# Reading an antibody interface with a DUF4286 protein

The target is a DUF4286 family protein from Sodaliphilus pleomorphus. Its binding site combines beta strands with neighbouring helices and loops, and the binder is an antibody Fv.

Target sequence: MIVFNTTFHVGEAHCQEFLAWLREEYVPRATAHGVLIHPRLHRIMGHRGADADGGVSYALQLEVASLGQLQRWNLAVGKDLMARMASRFGSRVVAFSTMMEKLEL

Starting binder: VH: QVQLVQSGAEVKKPGSSVKVSCKASGGNFRRYLIGWVRQAPGQGLEWMGVILPLFGIRDYPQRFQGRVTITADESTATAYMELRSLRSDDTAVYYCARSLGAIPFDIALAYWGQGTLVTVSS VL: DIQMTQSPSSLSASVGDRVTITCRASDMTLLITNWYQHKPGEAPKLLIYSIDDLHTGVPSRFSGSGSGTDFTLTINNLQPEDFATYYCQQSINFILSFGGGTKVEIK

Co-folded model of the target and the binder:
Amino acid sequence: MIVFNTTFHVGEAHCQEFLAWLREEYVPRATAHGVLIHPRLHRIMGHRGADADGGVSYALQLEVASLGQLQRWNLAVGKDLMARMASRFGSRVVAFSTMMEKLEL
Amino acid sequence: QVQLVQSGAEVKKPGSSVKVSCKASGGNFRRYLIGWVRQAPGQGLEWMGVILPLFGIRDYPQRFQGRVTITADESTATAYMELRSLRSDDTAVYYCARSLGAIPFDIALAYWGQGTLVTVSS
Amino acid sequence: DIQMTQSPSSLSASVGDRVTITCRASDMTLLITNWYQHKPGEAPKLLIYSIDDLHTGVPSRFSGSGSGTDFTLTINNLQPEDFATYYCQQSINFILSFGGGTKVEIK
């Protein structure tokens, strides 16, 4: 399994609106076809990110069976979701993604 | 309007170092990735490293790990690339470039500096 | 890690032609491709990002496509200003890689 992690940085005044959008639009649409599964959302604790510009960072993790499936998901769904985020929030939300392999303990 | 302005051309001797500056304007400097790319004469584009100040991220190709350092000064909105132990095959045009906004998978370099020619000769 | 094999290394074409440039990744770990145009004396210019998205100000005669490890830049109705070298580029986890380039020469 691949873990698709997206880290968002959100201006403090916009966190409630962003989290509502993430829960009501992003996650439902991202997981609608069963390709990305097991959404997990965390607030990243750290004084530097929040103190530096008054913002808050969130990590959203989703699982996918392969990078090939993630590529197809991105073409069909993911790019549109990022465009919608950019349209709604502009520069108040920035993000980057990292791909990780899920290892067994 | 995003603009990247680089420091001027430099002539260096082998064994020395060079530090190229890249001043960014037209955005929140710490929120965007700055990448460094060079092109030697007759060669293709070569990635040298990236910095994303907001998240404390720095990454370099393994072939440059011991020789290149990329830094940022947020108070002046300026990124720096330092290449040490210069050789004649380091003669190239060095570019800084800034990413598009939110980039979940890709690092697409949308805005480019004018380039800095570094000539290494004895 | 990931090598991008770009082909052809050069080509000659006439104004009005359709030109196709391909980029192949060394394995299936690659998710996206960006495309750049580079003219002598100028900085590189982003054309296509995320496989098939046109960057602002880029003419619609440029298009990108691809899946798996195979990616394509297409120029329809080639214009004199399209004489340049074209590069594919990928990234994963802040690691970037460029293809070797394709020089497009006007006949």

All structures and outcomes here come from computational predictions of the interface, not from measurements. Binder residues carry H: for the heavy chain or L: for the light, while target residues have no prefix. Numbering runs sequentially along each chain. Each candidate is compared with the parent sequence, the best design so far.

## H:L54T + L:N93S

Problem: H:L54 in CDR-H2 rests against H9. L:N93 in CDR-L3 contacts T98 and hydrogen-bonds to the M99 backbone. Rank H:L54T + L:N93S against the parent sequence: which is predicted to bind more strongly?

Solution: Neither; they look equivalent, and the parent stays. H:T54 touches H9 and V94, while L:S93 loses the hydrogen bond and only grazes T98. New contacts elsewhere, including H:F55 with V94, may offset that loss.

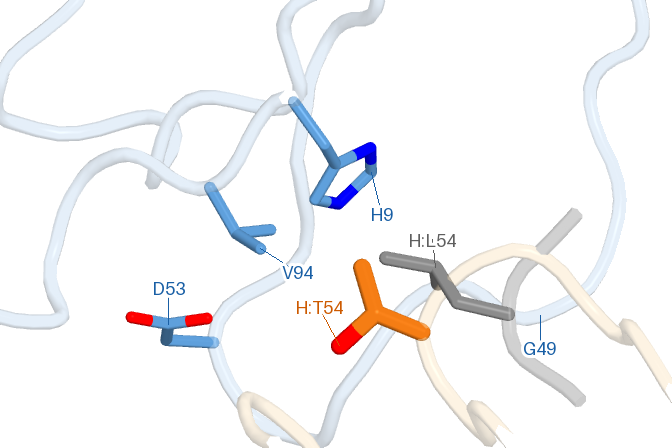
H:L54T near H9 and V94, with the old side chain gray, the new one orange and target residues blue. In every panel, a dashed line is a polar contact in that particular model; only those that persist from model to model count as bonds in the text.

## H:F55W

Problem: H:F55 in CDR-H2 lies against T7, H9 and F96 on the strands. Which direction does predicted affinity move with H:F55W?

Solution: It stays put, and the edit is dropped. Tryptophan retains T7 and F96 and hydrogen-bonds to S57, but leaves H9, while H:I57 loses F96. The larger ring seems to trade contacts evenly.

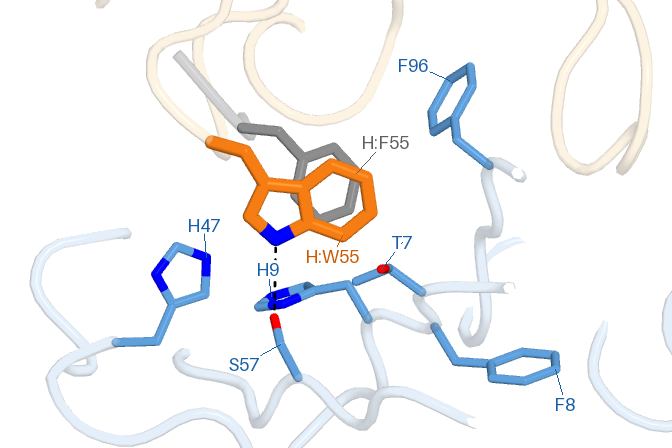
H:F55W among T7, H9, S57 and F96.

## H:R31P + H:Y32R

Problem: In CDR-H1, H:R31 forms a salt bridge with target D53, hydrogen-bonds to the S91 backbone and contacts V94. H:Y32 grazes S91. True or false: H:R31P + H:Y32R would cost some predicted binding.

Solution: False; modelled binding is retained, and the parent stays. Proline keeps only the V94 contact, and H:R32 just brushes that residue. The polar contacts of H:R31 appear dispensable here, perhaps because water competes for them.

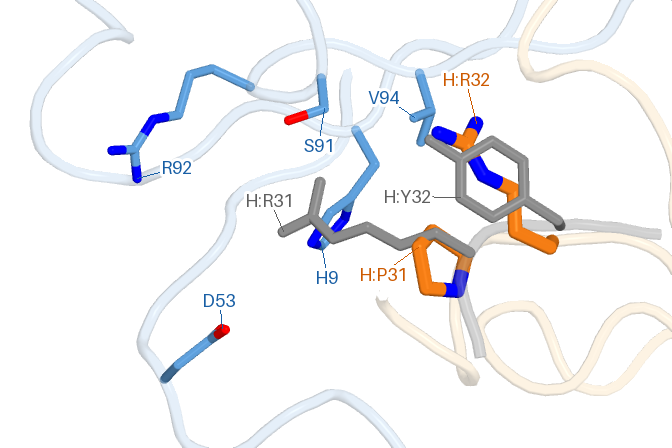
H:R31P + H:Y32R near target D53, S91 and V94.

## L:N93S

Problem: L:N93 touches T98 and hydrogen-bonds to the M99 backbone. Is any binding benefit expected from L:N93S alone?

Solution: None. It is a large predicted liability and is discarded. Serine only skims T98 and M99, probably being too short to make the hydrogen bond. Yet the same loss is tolerated alongside H:L54T, so its cost seems to depend on context, in a way the contacts do not fully explain.

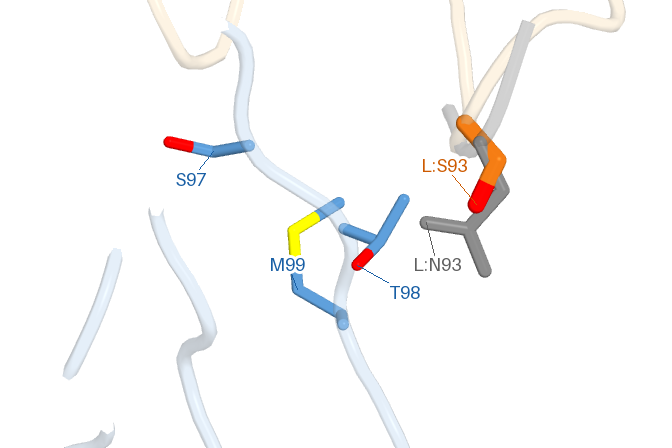
L:N93S beside S97, T98 and M99.

## H:A102T

Problem: H:A102 in CDR-H3 makes only glancing contact with M82, M85 and A95. Does H:A102T hurt predicted binding?

Solution: No, it is predicted to help, and the edit joins the parent sequence. Threonine settles against S91 and V94 and hydrogen-bonds to the V93 backbone, while its own backbone bonds with that of A95. The larger residue likely helps seat the loop along this strand.

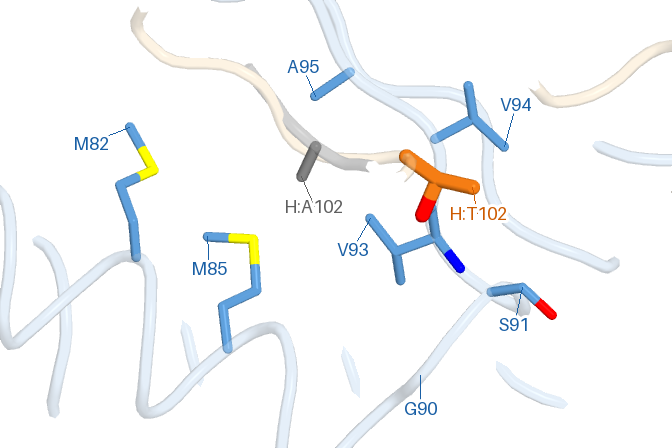
H:A102T with S91, V93, V94 and A95.

## H:I57F + H:F105K

Problem: H:I57 in CDR-H2 contacts F96, and H:F105 in CDR-H3 contacts F4 and N74. Which is predicted to bind more strongly, H:I57F + H:F105K or the parent sequence?

Solution: The parent does in the model, so it stays. H:F57 finds no stable contact, H:K105 moves to M82 and A83, and L:L31 loses L67 and Q71. Putting a charge where a ring meets F4 is plausibly costly, but this pair cannot separate the two effects.

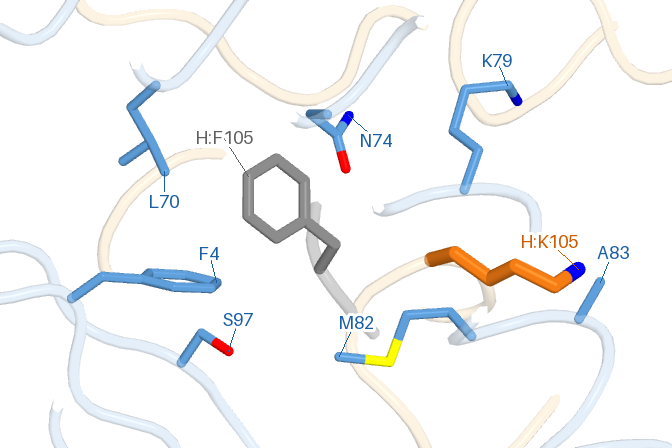
H:F105K with F4, N74, M82 and A83.

## L:I92L

Problem: L:I92 in CDR-L3 leans on M99. Which way does predicted affinity move with L:I92L?

Solution: Nowhere, and the parent is unchanged. Leucine also contacts M99, whose flexible side chain can probably accommodate either branching pattern.

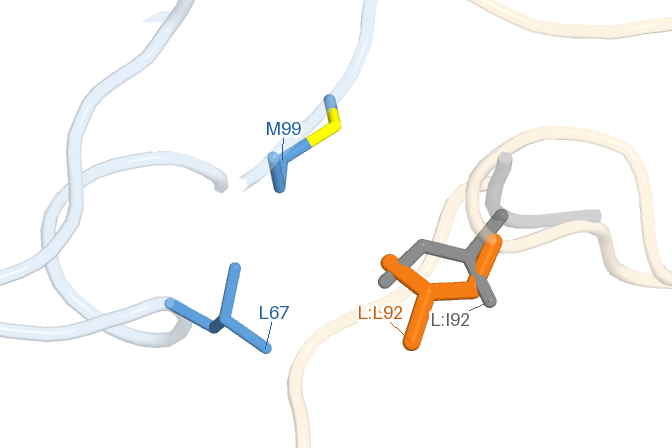
L:I92L near L67 and M99.

## H:L54I

Problem: In the current parent, H:L54 touches both H9 and V94. True or false: H:L54I would sacrifice some predicted binding.

Solution: False; computed binding holds level, and the edit is not kept. Isoleucine reaches the same residues, suggesting that the exact shape of this side chain matters little.

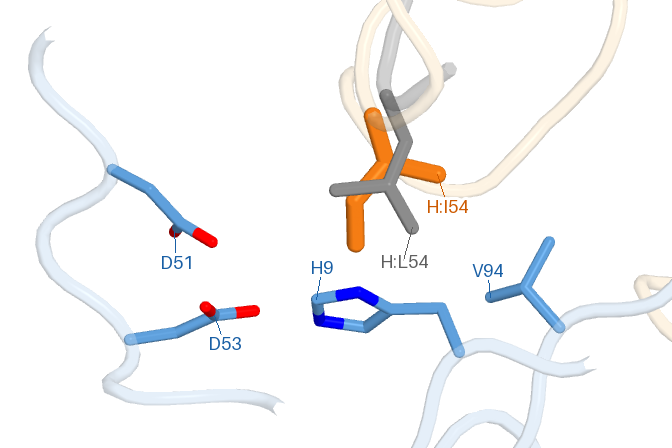
H:L54I beside H9 and V94.

## H:I57F

Problem: H:I57 sits against the ring of F96. Is there any predicted binding benefit from H:I57F alone?

Solution: None; it is a liability in the model and is rejected. Phenylalanine makes no lasting target contact, and H:F55 loses H9, although H:L52 now reaches F96. The rigid ring probably fits poorly and disturbs its neighbours. This edit could therefore account for the earlier decline with H:F105K.

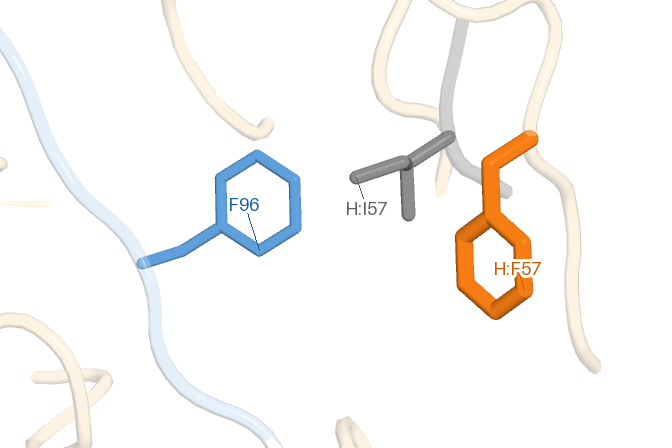
H:I57F and target F96.

## H:P104L + L:L30I

Problem: In the current parent, H:P104 in CDR-H3 only brushes A95, F96 and S97, and L:L30 in CDR-L1 grazes Q71. Does H:P104L + L:L30I hurt predicted binding?

Solution: No, modelled binding improves, and both edits enter the parent sequence. H:L104 contacts F96 and forms a backbone-to-backbone hydrogen bond with A95. H:I103 gains M82, while L:L31 loses its bond to Q71.

Unlike proline, leucine has a backbone NH to offer a strand. L:I30 still only grazes Q71, so the heavy-chain edit is the likelier cause, though neither is tested alone.

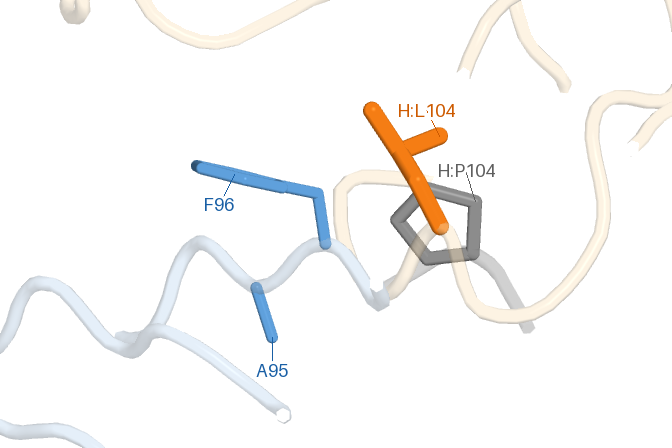
H:P104L beside A95 and F96.

## H:L54I + H:I103V

Problem: H:L54 now contacts H9, A50 and V94, while H:I103 in CDR-H3 nestles among M82, M85, A86 and V93. Rank H:L54I + H:I103V against the parent sequence for predicted binding.

Solution: They look equivalent, so the parent stays. H:I54 gives up A50 and H:V103 gives up V93, but their other contacts persist. The lost ones appear peripheral.

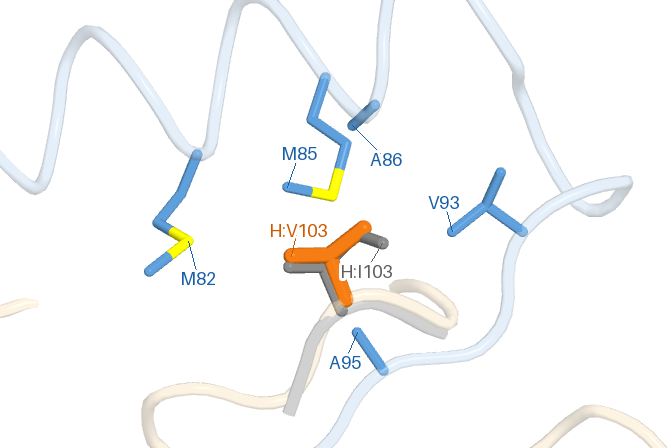
H:I103V with M82, M85, A86 and V93.

## H:I103V

Problem: H:I103 spans helix residues M82, M85 and A86 and strand residue V93. Where does predicted affinity go with H:I103V alone?

Solution: It stays level, and the edit is left out. Valine again keeps the helix contacts without V93, while H:F105 gains S97. A slightly smaller hydrophobic side chain seems sufficient for this nonpolar patch.

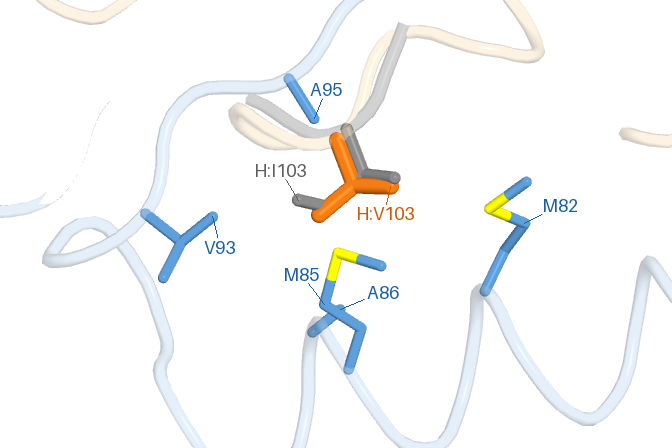
H:I103V near M82, M85, A86, V93 and A95.

## H:T102V

Problem: H:T102 contacts S91 and V94 and hydrogen-bonds to the backbones of V93 and A95. True or false: H:T102V would cost some predicted binding.

Solution: False; binding is predicted to be retained, and the parent keeps threonine. Valine has a similar shape without the hydroxyl, and loses only the V93 bond. H:I103 gains V94, and H:L104 adds a backbone bond with S97. Either these compensate, or shape and backbone pairing matter more than the hydroxyl.

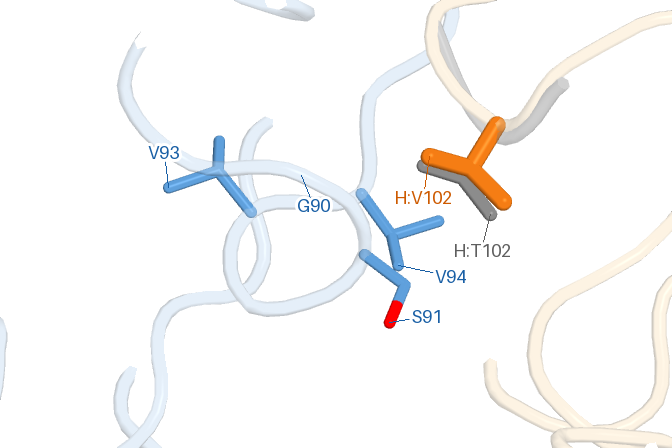
H:T102V beside S91, V93 and V94.

## H:Y32I + L:I51Y

Problem: H:Y32 lightly touches S91, and L:I51 in CDR-L2 rests on helix residue L75. Is any binding benefit expected from H:Y32I + L:I51Y?

Solution: Neither benefit nor harm is predicted, and the parent stays. H:I32 has no persistent contact. L:Y51 keeps L75, reaches K79 and hydrogen-bonds to N74. The contacts do not explain why these additions bring no gain.

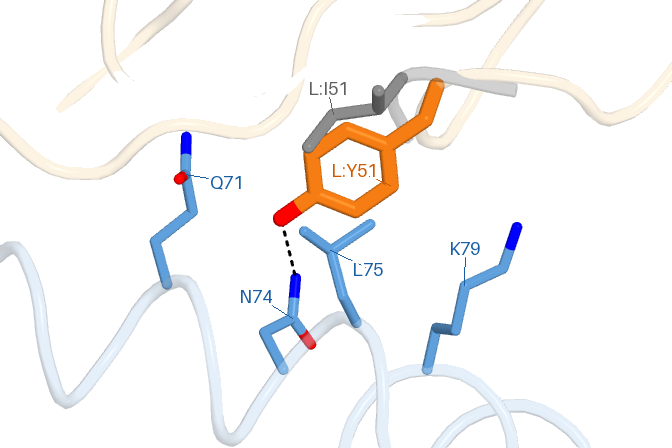
L:I51Y with N74, L75 and K79.

## H:R31K + H:T102Q

Problem: H:R31 now bonds to the S91 backbone and touches V94. H:T102 contacts both residues and bonds to V93 and A95. Does H:R31K + H:T102Q hurt predicted binding?

Solution: No, it is essentially unchanged, and neither edit is carried forward. Lysine reproduces the arginine contacts, while glutamine keeps those of threonine and adds a hydrogen bond to the S91 backbone. Threonine, valine and glutamine all contact S91 and V94 and pair with A95, which may be why they fare alike.

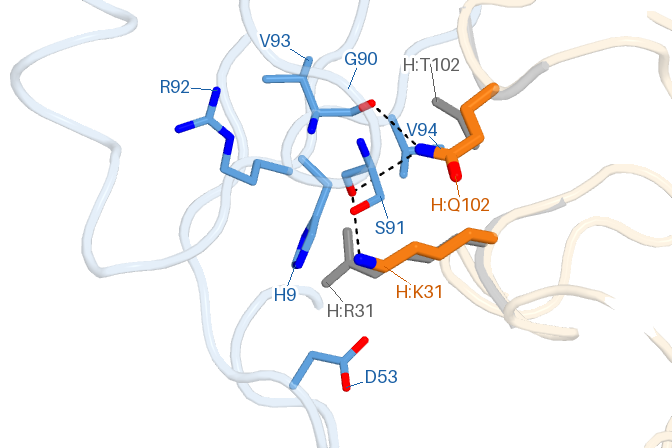
H:R31K + H:T102Q around S91, V93 and V94.

## H:F55T + L:L31K

Problem: H:F55 covers T7, H9, V94 and F96, and L:L31 in CDR-L1 lies against L67, L70 and M99. Which is predicted to bind more strongly, H:F55T + L:L31K or the parent sequence?

Solution: The parent appears stronger and is retained. H:T55 holds no consistent contact, L:K31 touches only Q71, and H:F105 loses M99. Threonine is probably too small to replace the ring, and lysine poorly suited to a nonpolar patch, but their separate costs are unknown.

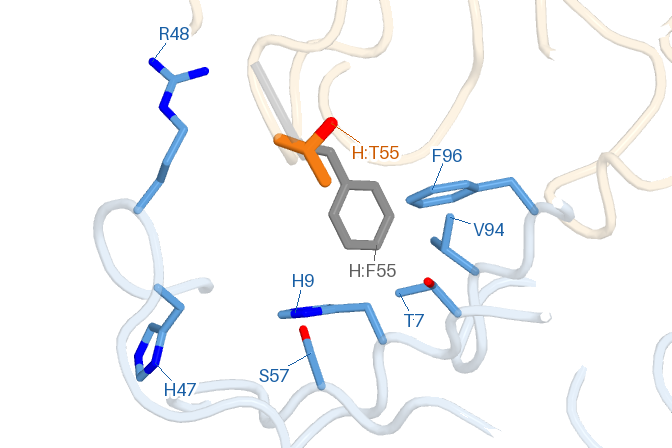
H:F55T with T7, H9, V94 and F96.

## The resulting design

The best design carries H:A102T + H:P104L + L:L30I and is predicted to bind better than the starting antibody.

Final sequence: VH: QVQLVQSGAEVKKPGSSVKVSCKASGGNFRRYLIGWVRQAPGQGLEWMGVILPLFGIRDYPQRFQGRVTITADESTATAYMELRSLRSDDTAVYYCARSLGTILFDIALAYWGQGTLVTVSS VL: DIQMTQSPSSLSASVGDRVTITCRASDMTILITNWYQHKPGEAPKLLIYSIDDLHTGVPSRFSGSGSGTDFTLTINNLQPEDFATYYCQQSINFILSFGGGTKVEIK

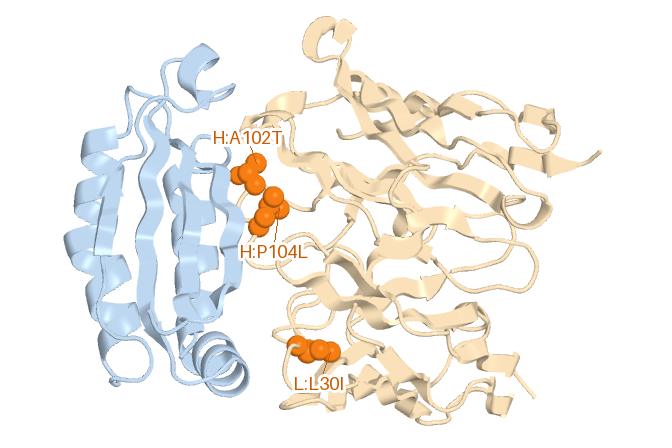
The whole final complex, with the target pale blue, the binder pale orange and side chains that differ from the start as orange spheres.

## What this target wants from a binder

The predictions favor a CDR-H3 whose backbone pairs with the target strand at A95. At H:102, threonine outperforms alanine, and valine or glutamine (the latter tried with H:R31K) serves about equally. H:103 suits isoleucine or valine against M82, M85 and A86. At H:104, leucine offers a backbone NH and contact with F96, although its predicted gain is seen only together with L:L30I.

Around this loop, the favored designs keep hydrophobic coverage: an aromatic ring at H:55, isoleucine at H:57 against F96, phenylalanine at H:105 near F4, and leucine at L:31 against L67, L70 and M99. They also keep asparagine at L:93 for its bond to the M99 backbone. L:D52 and L:D53 form salt bridges with K79, but no candidate tests their value.

The predictions argue against L:N93S alone and against H:I57F. Less directly, since the evidence comes from paired edits, they discourage shrinking H:55 or placing lysine at H:105 or L:31. Conservative swaps at H:31, H:54 and L:92 appear tolerated but bring no predicted gain.